# Designing a minibinder against a putative DNA packaging protein

The target, a putative DNA packaging protein or one domain of it: MILSVDEVKNYLRVDYDEDDILIQDLIESAEDYLYNATGKKFTEKNKLAKRYCLALVYDWYKDKGMNIRATKNTTVSEKVKYTLQSILLQLKFCKEEDT

The starting 94-residue minibinder: QKKKKQKLQQEIRKILQQIIKILKQEIKQEGDDDDLQDEILIELLETYLKEFYDDQAKTMSIKNLEKLKKELKKLLKDYKKAAKSSSFFFFFFN

Computed backbone of the complex, before any changes:
């Protein structure tokens, strides 16, 4: 996993457990989103991919995961979308050993 | 060879710095009240510059660096046009 539930809870300042299953589902959806966009599977070794996924998870978490089941082409907020676009280029071109 | 790769890395870094400057300005300009999202996105952009400089640019082939440069130059032109509009997202994605 590129992110753990506990890591996400720390970044998002969540101190209760009721959303743990939702957060896990959002992490998996972010990994799928990045895989669909790059054709690559990333691990926690890639700090940029890790933070990319965190931005997605938070954007979806604040909407309470309304689009989890439809995440293959899921809506990303405008601010997140234009921020992530150039970063995606770098992730596409990295070496396989840097995933 | 090494000098060509180093020049290419330097050119890409300059393009990236300009892109990141525009994006940071637009993140703050959007005026929503989500300070946590802004923090996450700004930290992401700082990681992007640092990782390119420290690690990923050094391991990329010249072919991939040239391809990345071409795509980043195109993206920078689009971001500059969008920054002059009244709606960055609408202009850029339409």
């Amino acid at each position: 996993m590129i992110l753990s539930v506990d890591e996400v809870k720390n970044y998002l300042r969540v101190d209760y457990d009721e959303d743990d299953i939702l957060i896990q589902d959002l992490i998996e959806s972010a990994e799928d989103y990045l895989y669909n966009a790059t054709g690559k599977k990333f691990t926690e070794k890639n700090k940029l991919a890790k933070r990319y996924c965190l931005a997605l998870v938070y954007d979806w978490y604040k909407d309470k995961g309304m689009n989890i089941r439809a995440t293959k082409n899921t809506t990303v907020s405008e601010k997140v979308k234009y921020t992530l676009q150039s970063i995606l280029l770098q992730l596409k071109f990295c070496k396989e050993e840097d995933t | 060879q090494k000098k060509k790769k180093q020049k290419l890395q330097q050119e890409i870094r300059k393009i990236l710095q300009q892109i990141i400057k525009i994006l940071k300005q637009e993140i703050k300009q959007e005026g929503d009240d989500d300070d946590l999202q802004d923090e996450i996105l700004i930290e992401l952009l700082e990681t992007y510059l640092k990782e390119f400089y420290d690690d990923q640019a050094k391991t990329m082939s010249i072919k991939n660096l040239e391809k990345l440069k071409k795509e980043l130059k195109k993206l920078l032109k689009d971001y500059k046009k969008a920054a002059k509009s009244s709606s960055f997202f609408f202009f850029f994605f339409n």

The site was mostly helical and spanned two main stretches of the target. One included Leu48, Arg51, Tyr52, Leu54, Ala55 and Tyr58. The other ran from Glu78 and Lys79, through Tyr82, Ser86 and Ile87, to Leu89, Gln90 and Phe93. The binder's second helix lay against both, while its first and third helices and its phenylalanine-rich tail met the second stretch.

All structures were computed, and every effect on binding was inferred from these models rather than measured. Each variant carried one mutation in the binder and was compared with the current lead, initially the starting design.

## The first and third helices

For the p.Leu72Pro variant, the prediction was that binding to the target deteriorated. Leu72, in the binder's third helix, had rested against target Leu89, whereas the proline touched target Ser86 and the binder settled in a different position. Proline lacks a backbone amide hydrogen and fits poorly within a helix, so strain may have added to the loss of a leucine-to-leucine contact.

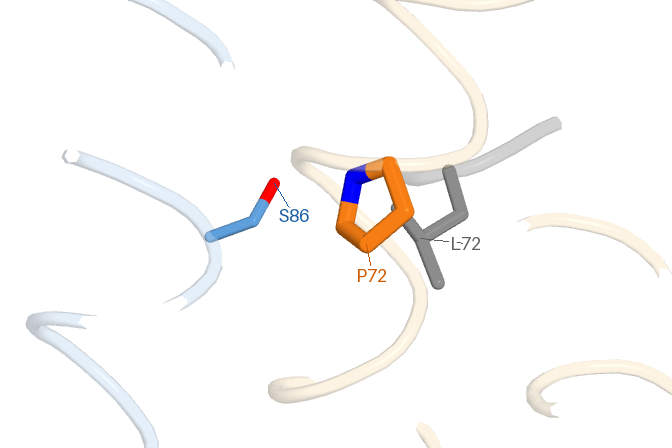
The p.Leu72Pro mutation near target Ser86, with the old side chain in gray, the new one in orange and target residues in blue. These views use one predicted model apiece and draw its polar contacts as dashes; the discussion ignores those that don't recur across predictions.

On the next prediction, p.Tyr79Gly would make binding much weaker. Tyr79, further along the same binder helix, had hydrogen-bonded to the backbone of target Tyr82. Glycine made no lasting contact, and binder Gln56 also lost its hydrogen bond to target Gln90. Removing both the ring and its hydroxyl probably cost an anchor, and glycine's flexibility may have loosened the helix.

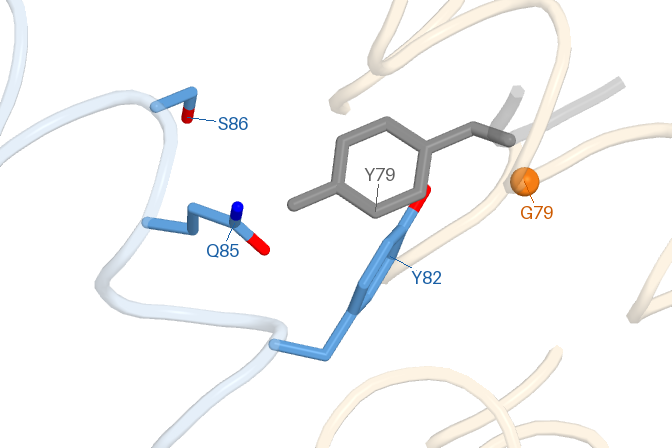
The p.Tyr79Gly mutation with target Tyr82, Gln85 and Ser86.

Engineered into the current lead, the p.Glu26Arg mutation greatly loosened predicted binding. Glu26, in the binder's first helix, had lain against target Tyr82 and hydrogen-bonded to it through its own backbone. Arginine kept neither interaction and brought a positive charge close to target Lys79. Repulsion was a plausible cause, as the binder moved and its Glu30 lost touch with that lysine.

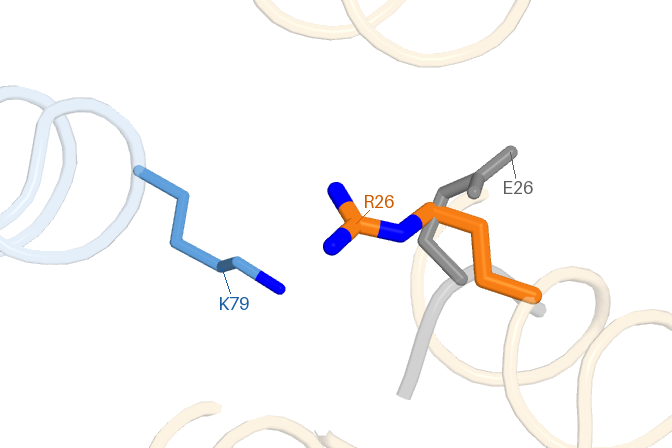
The p.Glu26Arg mutation beside target Lys79.

Modelled binding, given p.Ile27Lys, dropped. The neighboring binder residue Ile27 had leaned on target Lys79, whose long hydrocarbon stem can accommodate a nonpolar partner. The new lysine found no stable partner, and in the rearranged complex binder Leu23 left target Tyr82 and Thr83. Here too, a positive side chain seemed ill suited to the surroundings of target Lys79.

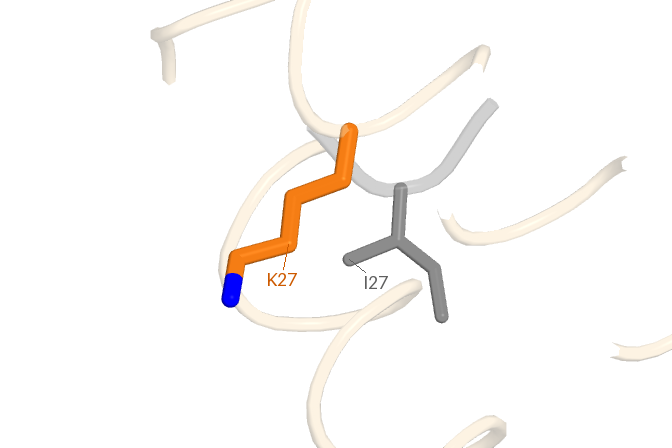
The p.Ile27Lys mutation, with the old binder laid onto the new pose.

Predicted binding after p.Leu72Ala was far weaker. Alanine gave up the contact that binder Leu72 had made with target Leu89 and formed none of its own, and the binder again shifted. Because alanine favors helices, backbone strain could not be the whole story at this position; the missing nonpolar bulk probably mattered. The contacts did not explain why alanine fared worse than proline.

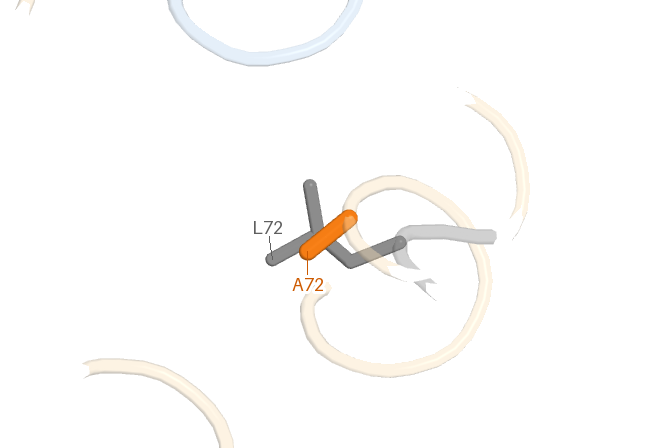
The p.Leu72Ala mutation, with the old binder laid onto the new pose.

## The tail and the third helix

Against the target, the p.Phe92Tyr variant was predicted to perform on par with the current lead. In the binder's tail, Phe92 had touched target Gln85, while the tyrosine turned to target Tyr82. A few contacts elsewhere lapsed, but exchanging one aromatic ring for another had little net effect, and the mutation was not kept.

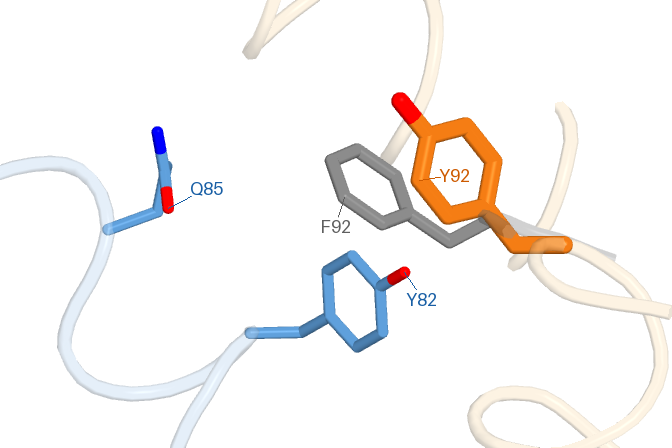
The p.Phe92Tyr mutation with target Tyr82 and Gln85.

For the p.Leu72Arg variant, computed binding deteriorated. The arginine hydrogen-bonded to both the side chain and the backbone of target Ser86, but abandoned target Leu89. Binder Thr59 also lost hydrogen bonds to target Lys95 and Asp98. New polar bonds apparently did not make up for the losses, and all three replacements suggested that this position wanted a sizable nonpolar side chain.

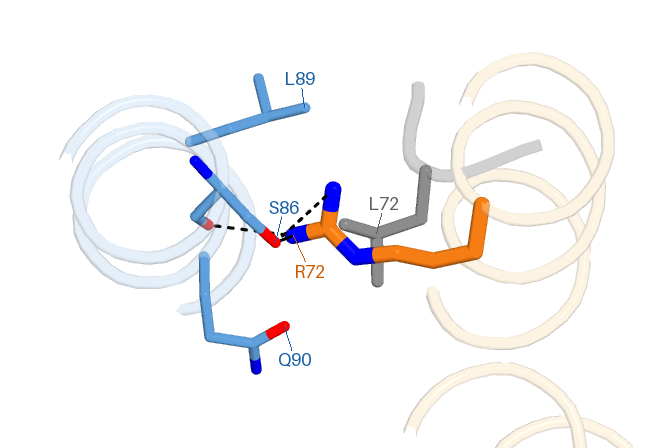
The p.Leu72Arg mutation with target Ser86, Leu89 and Gln90.

According to the model, p.Phe89Leu would make binding essentially no different. Phe89, in the binder's tail, had contacted target Glu78, Lys81 and Tyr82, and leucine retained the contacts with Glu78 and Tyr82. An aromatic ring therefore seemed unnecessary if another nonpolar group took its place. The starting design remained the current lead.

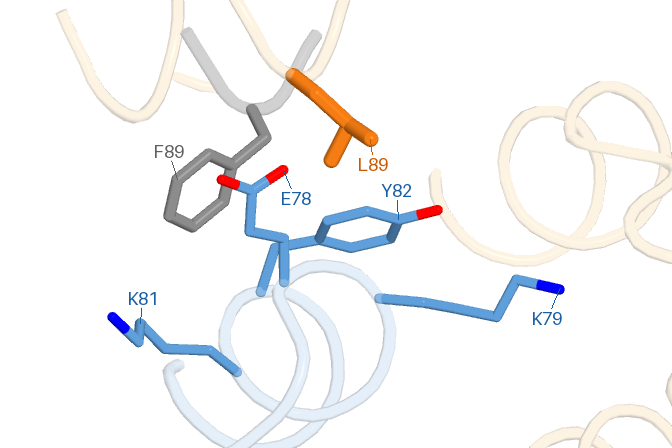
The p.Phe89Leu mutation with target Glu78, Lys79, Lys81 and Tyr82.

Introduced into the current lead, p.Phe92Thr tightened predicted binding. The small, polar threonine lost the phenylalanine's contact with target Gln85 and made no persistent one of its own. The gains lay elsewhere: binder Glu30 formed a salt bridge with target Lys79, binder Ile40 reached target Tyr11, and binder Leu41 reached target Leu84, although some other contacts disappeared.

Since tyrosine had been neutral here, shedding the bulky ring may have let the rest of the binder settle better, though the contacts did not establish this. The variant became the current lead, and Thr92 was carried forward.

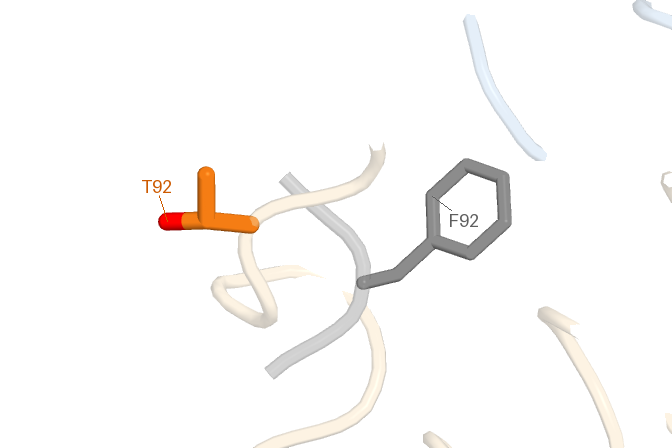
The p.Phe92Thr mutation, with the old binder laid onto the new pose.

## The connecting loop and the tail

Given p.Gln56Asp, the binder's expected affinity dropped. Gln56, in the loop between the binder's second and third helices, had hydrogen-bonded to target Asn46 and lain against target Gln90 in the current lead. Aspartate held neither partner, perhaps because it is shorter and cannot donate hydrogen bonds through its charged side chain. The binder also moved, breaking the salt bridge between its Glu30 and target Lys79.

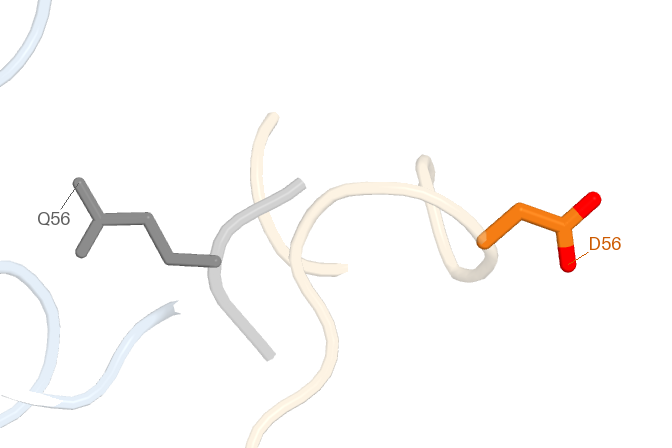
The p.Gln56Asp mutation, with the old binder laid onto the new pose.

Binding after p.Met60Gln was predicted to be weaker. Met60, in the same binder loop, had nestled against target Phe93 and Cys94. Glutamine still touched that phenylalanine and hydrogen-bonded to its backbone, but lost the cysteine. Methionine's flexible, nonpolar chain was probably a better match for this hydrophobic patch than an amide of similar length.

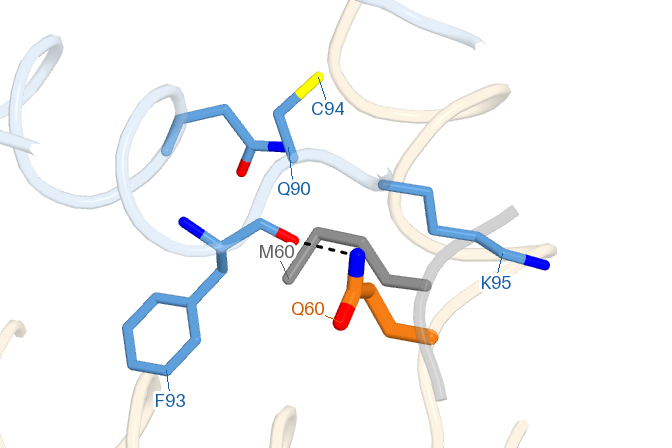
The p.Met60Gln mutation with target Gln90, Phe93, Cys94 and Lys95.

In the model, the p.Phe89Glu variant performed worse against the target than the current lead. Binder Phe89 had by then been resting on target Lys79 and Tyr82, whereas the glutamate only grazed target Glu78, a residue of the same charge. Together with the tolerated leucine, this suggested that the position needed nonpolar surface to cover target Tyr82.

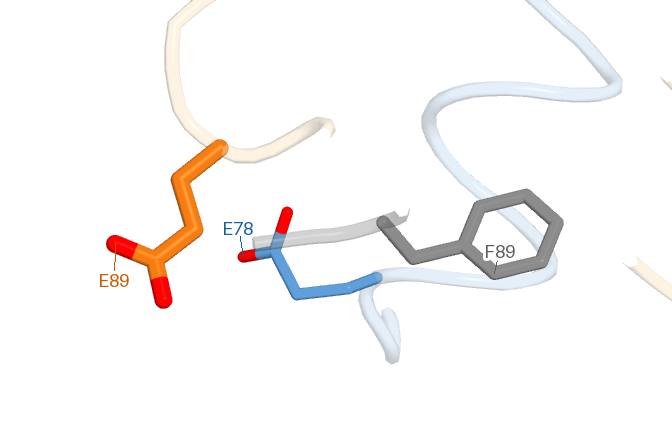
The p.Phe89Glu mutation near target Glu78.

## The second helix

For the p.Leu41His variant, predicted binding deteriorated. Leu41, in the binder's second helix, had fitted against target Lys79, Thr83 and Leu84. Histidine kept target Thr83, touched target Val80 and hydrogen-bonded to target Asp59, but nearby binder Leu45 lost target Thr83, and binder Ile40 and Glu43 lost target Tyr11. A flat, polar ring probably suited this largely nonpolar spot less well and disturbed its neighbors.

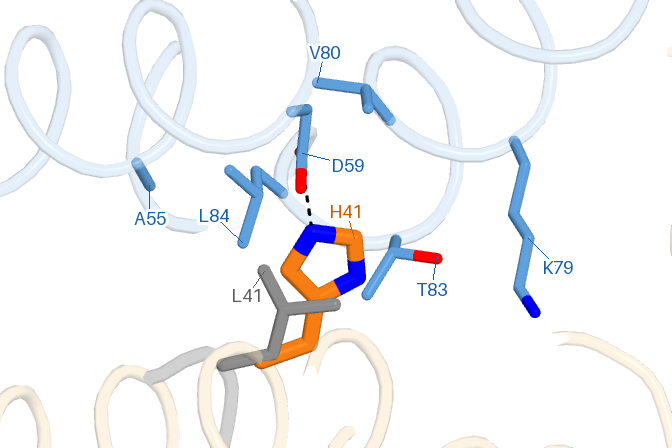
The p.Leu41His mutation with target Asp59, Lys79, Val80, Thr83 and Leu84.

On this prediction, p.Tyr48Gln would make binding stronger. Binder Tyr48 had contacted target Leu48, Ser86 and Ile87 and hydrogen-bonded to target Gln90. Glutamine stayed against the target's Leu48 and Ile87 while bonding to both the side chain and the backbone of target Ser86. It also bonded to target Gln90 through its own side chain and backbone.

The amide, which both donates and accepts hydrogen bonds, seemed to satisfy this polar pair while preserving the adjacent nonpolar contacts. The variant became the current lead, carrying Gln48 alongside Thr92.

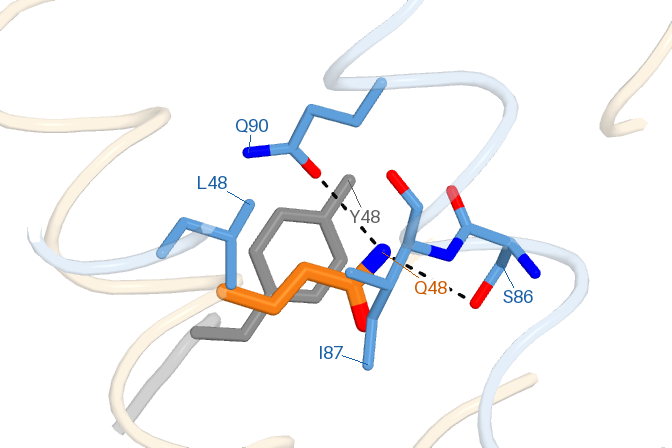
The p.Tyr48Gln mutation with target Leu48, Ser86, Ile87 and Gln90.

Built into the current lead, p.Asp54Glu preserved modelled binding. Neither acidic residue, near the end of the binder's second helix, made a consistent contact with the target. Lengthening the side chain by one carbon at the same charge changed little, and Asp54 was retained.

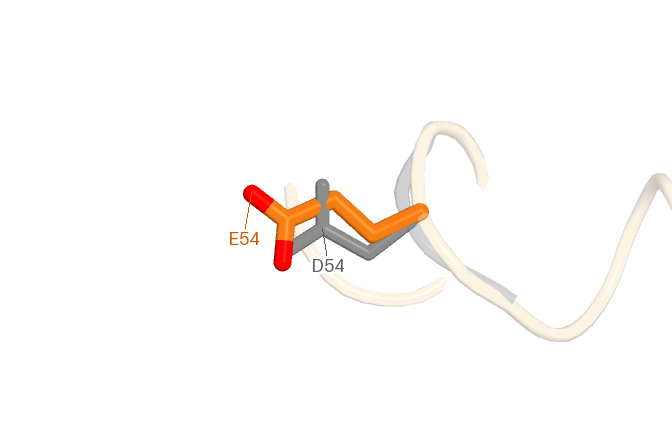
The p.Asp54Glu mutation in the binder.

Predicted binding, given p.Leu44Tyr, dropped sharply. Binder Leu44 had sat among target Arg51, Tyr52 and Ile87, bridging both stretches of the site. Tyrosine kept only the arginine, and binder Asp34 lost both its contact with target Tyr58 and its salt bridge with target Lys62. The larger, rigid ring probably could not fit where leucine had, with effects reaching along the interface.

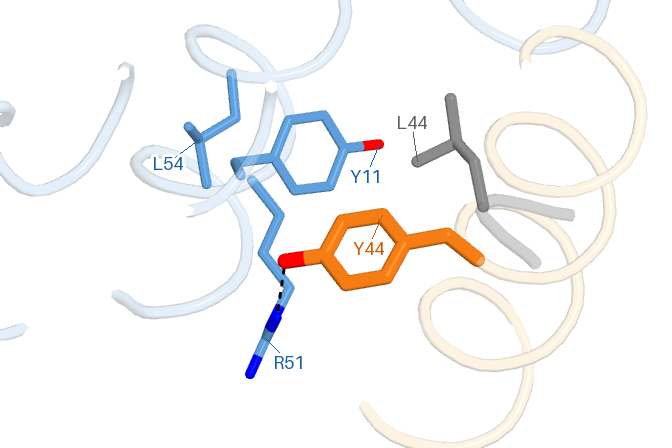
The p.Leu44Tyr mutation with target Tyr11, Arg51 and Leu54.

## The whole interface

The best design overall carried p.Tyr48Gln/p.Phe92Thr. It was predicted to bind far better than the starting design, and its interface was modelled with confidence.

Its sequence was: QKKKKQKLQQEIRKILQQIIKILKQEIKQEGDDDDLQDEILIELLETQLKEFYDDQAKTMSIKNLEKLKKELKKLLKDYKKAAKSSSFFFFTFN

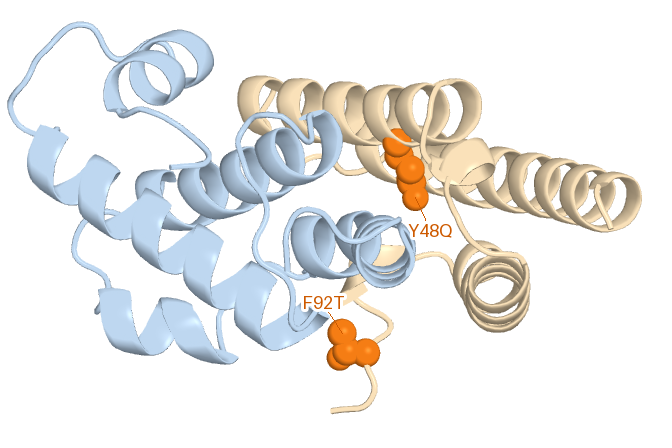
The final complex, with the target in pale blue, the binder in pale orange and the side chains at binder positions 48 and 92 as orange spheres.

The predictions favored a second helix with leucine at binder positions 41 and 44, facing target Val80, Thr83, Tyr52 and Ile87, and glutamine at 48 to hydrogen-bond with target Ser86 and Gln90. Around this core, they favored binder Gln56 near target Gln90, binder Met60 against target Phe93 and Cys94, leucine at binder position 72, and binder Tyr79 bonding to the backbone of target Tyr82. In the tail, position 89 accepted phenylalanine or leucine, while 92 did better with threonine than with an aromatic ring.

Acidic binder residues 32, 34 and 38 paired with target Lys79 and Lys62 in the final model, although they were never varied. The predictions argued against positive charges near target Lys79, a negative charge near target Glu78, polar or larger rings in place of the core leucines, and cutting back the side chains at binder positions 72 and 79. An added hydrogen bond was favored where the neighboring nonpolar contacts survived, as at position 48, but not where it came at their expense.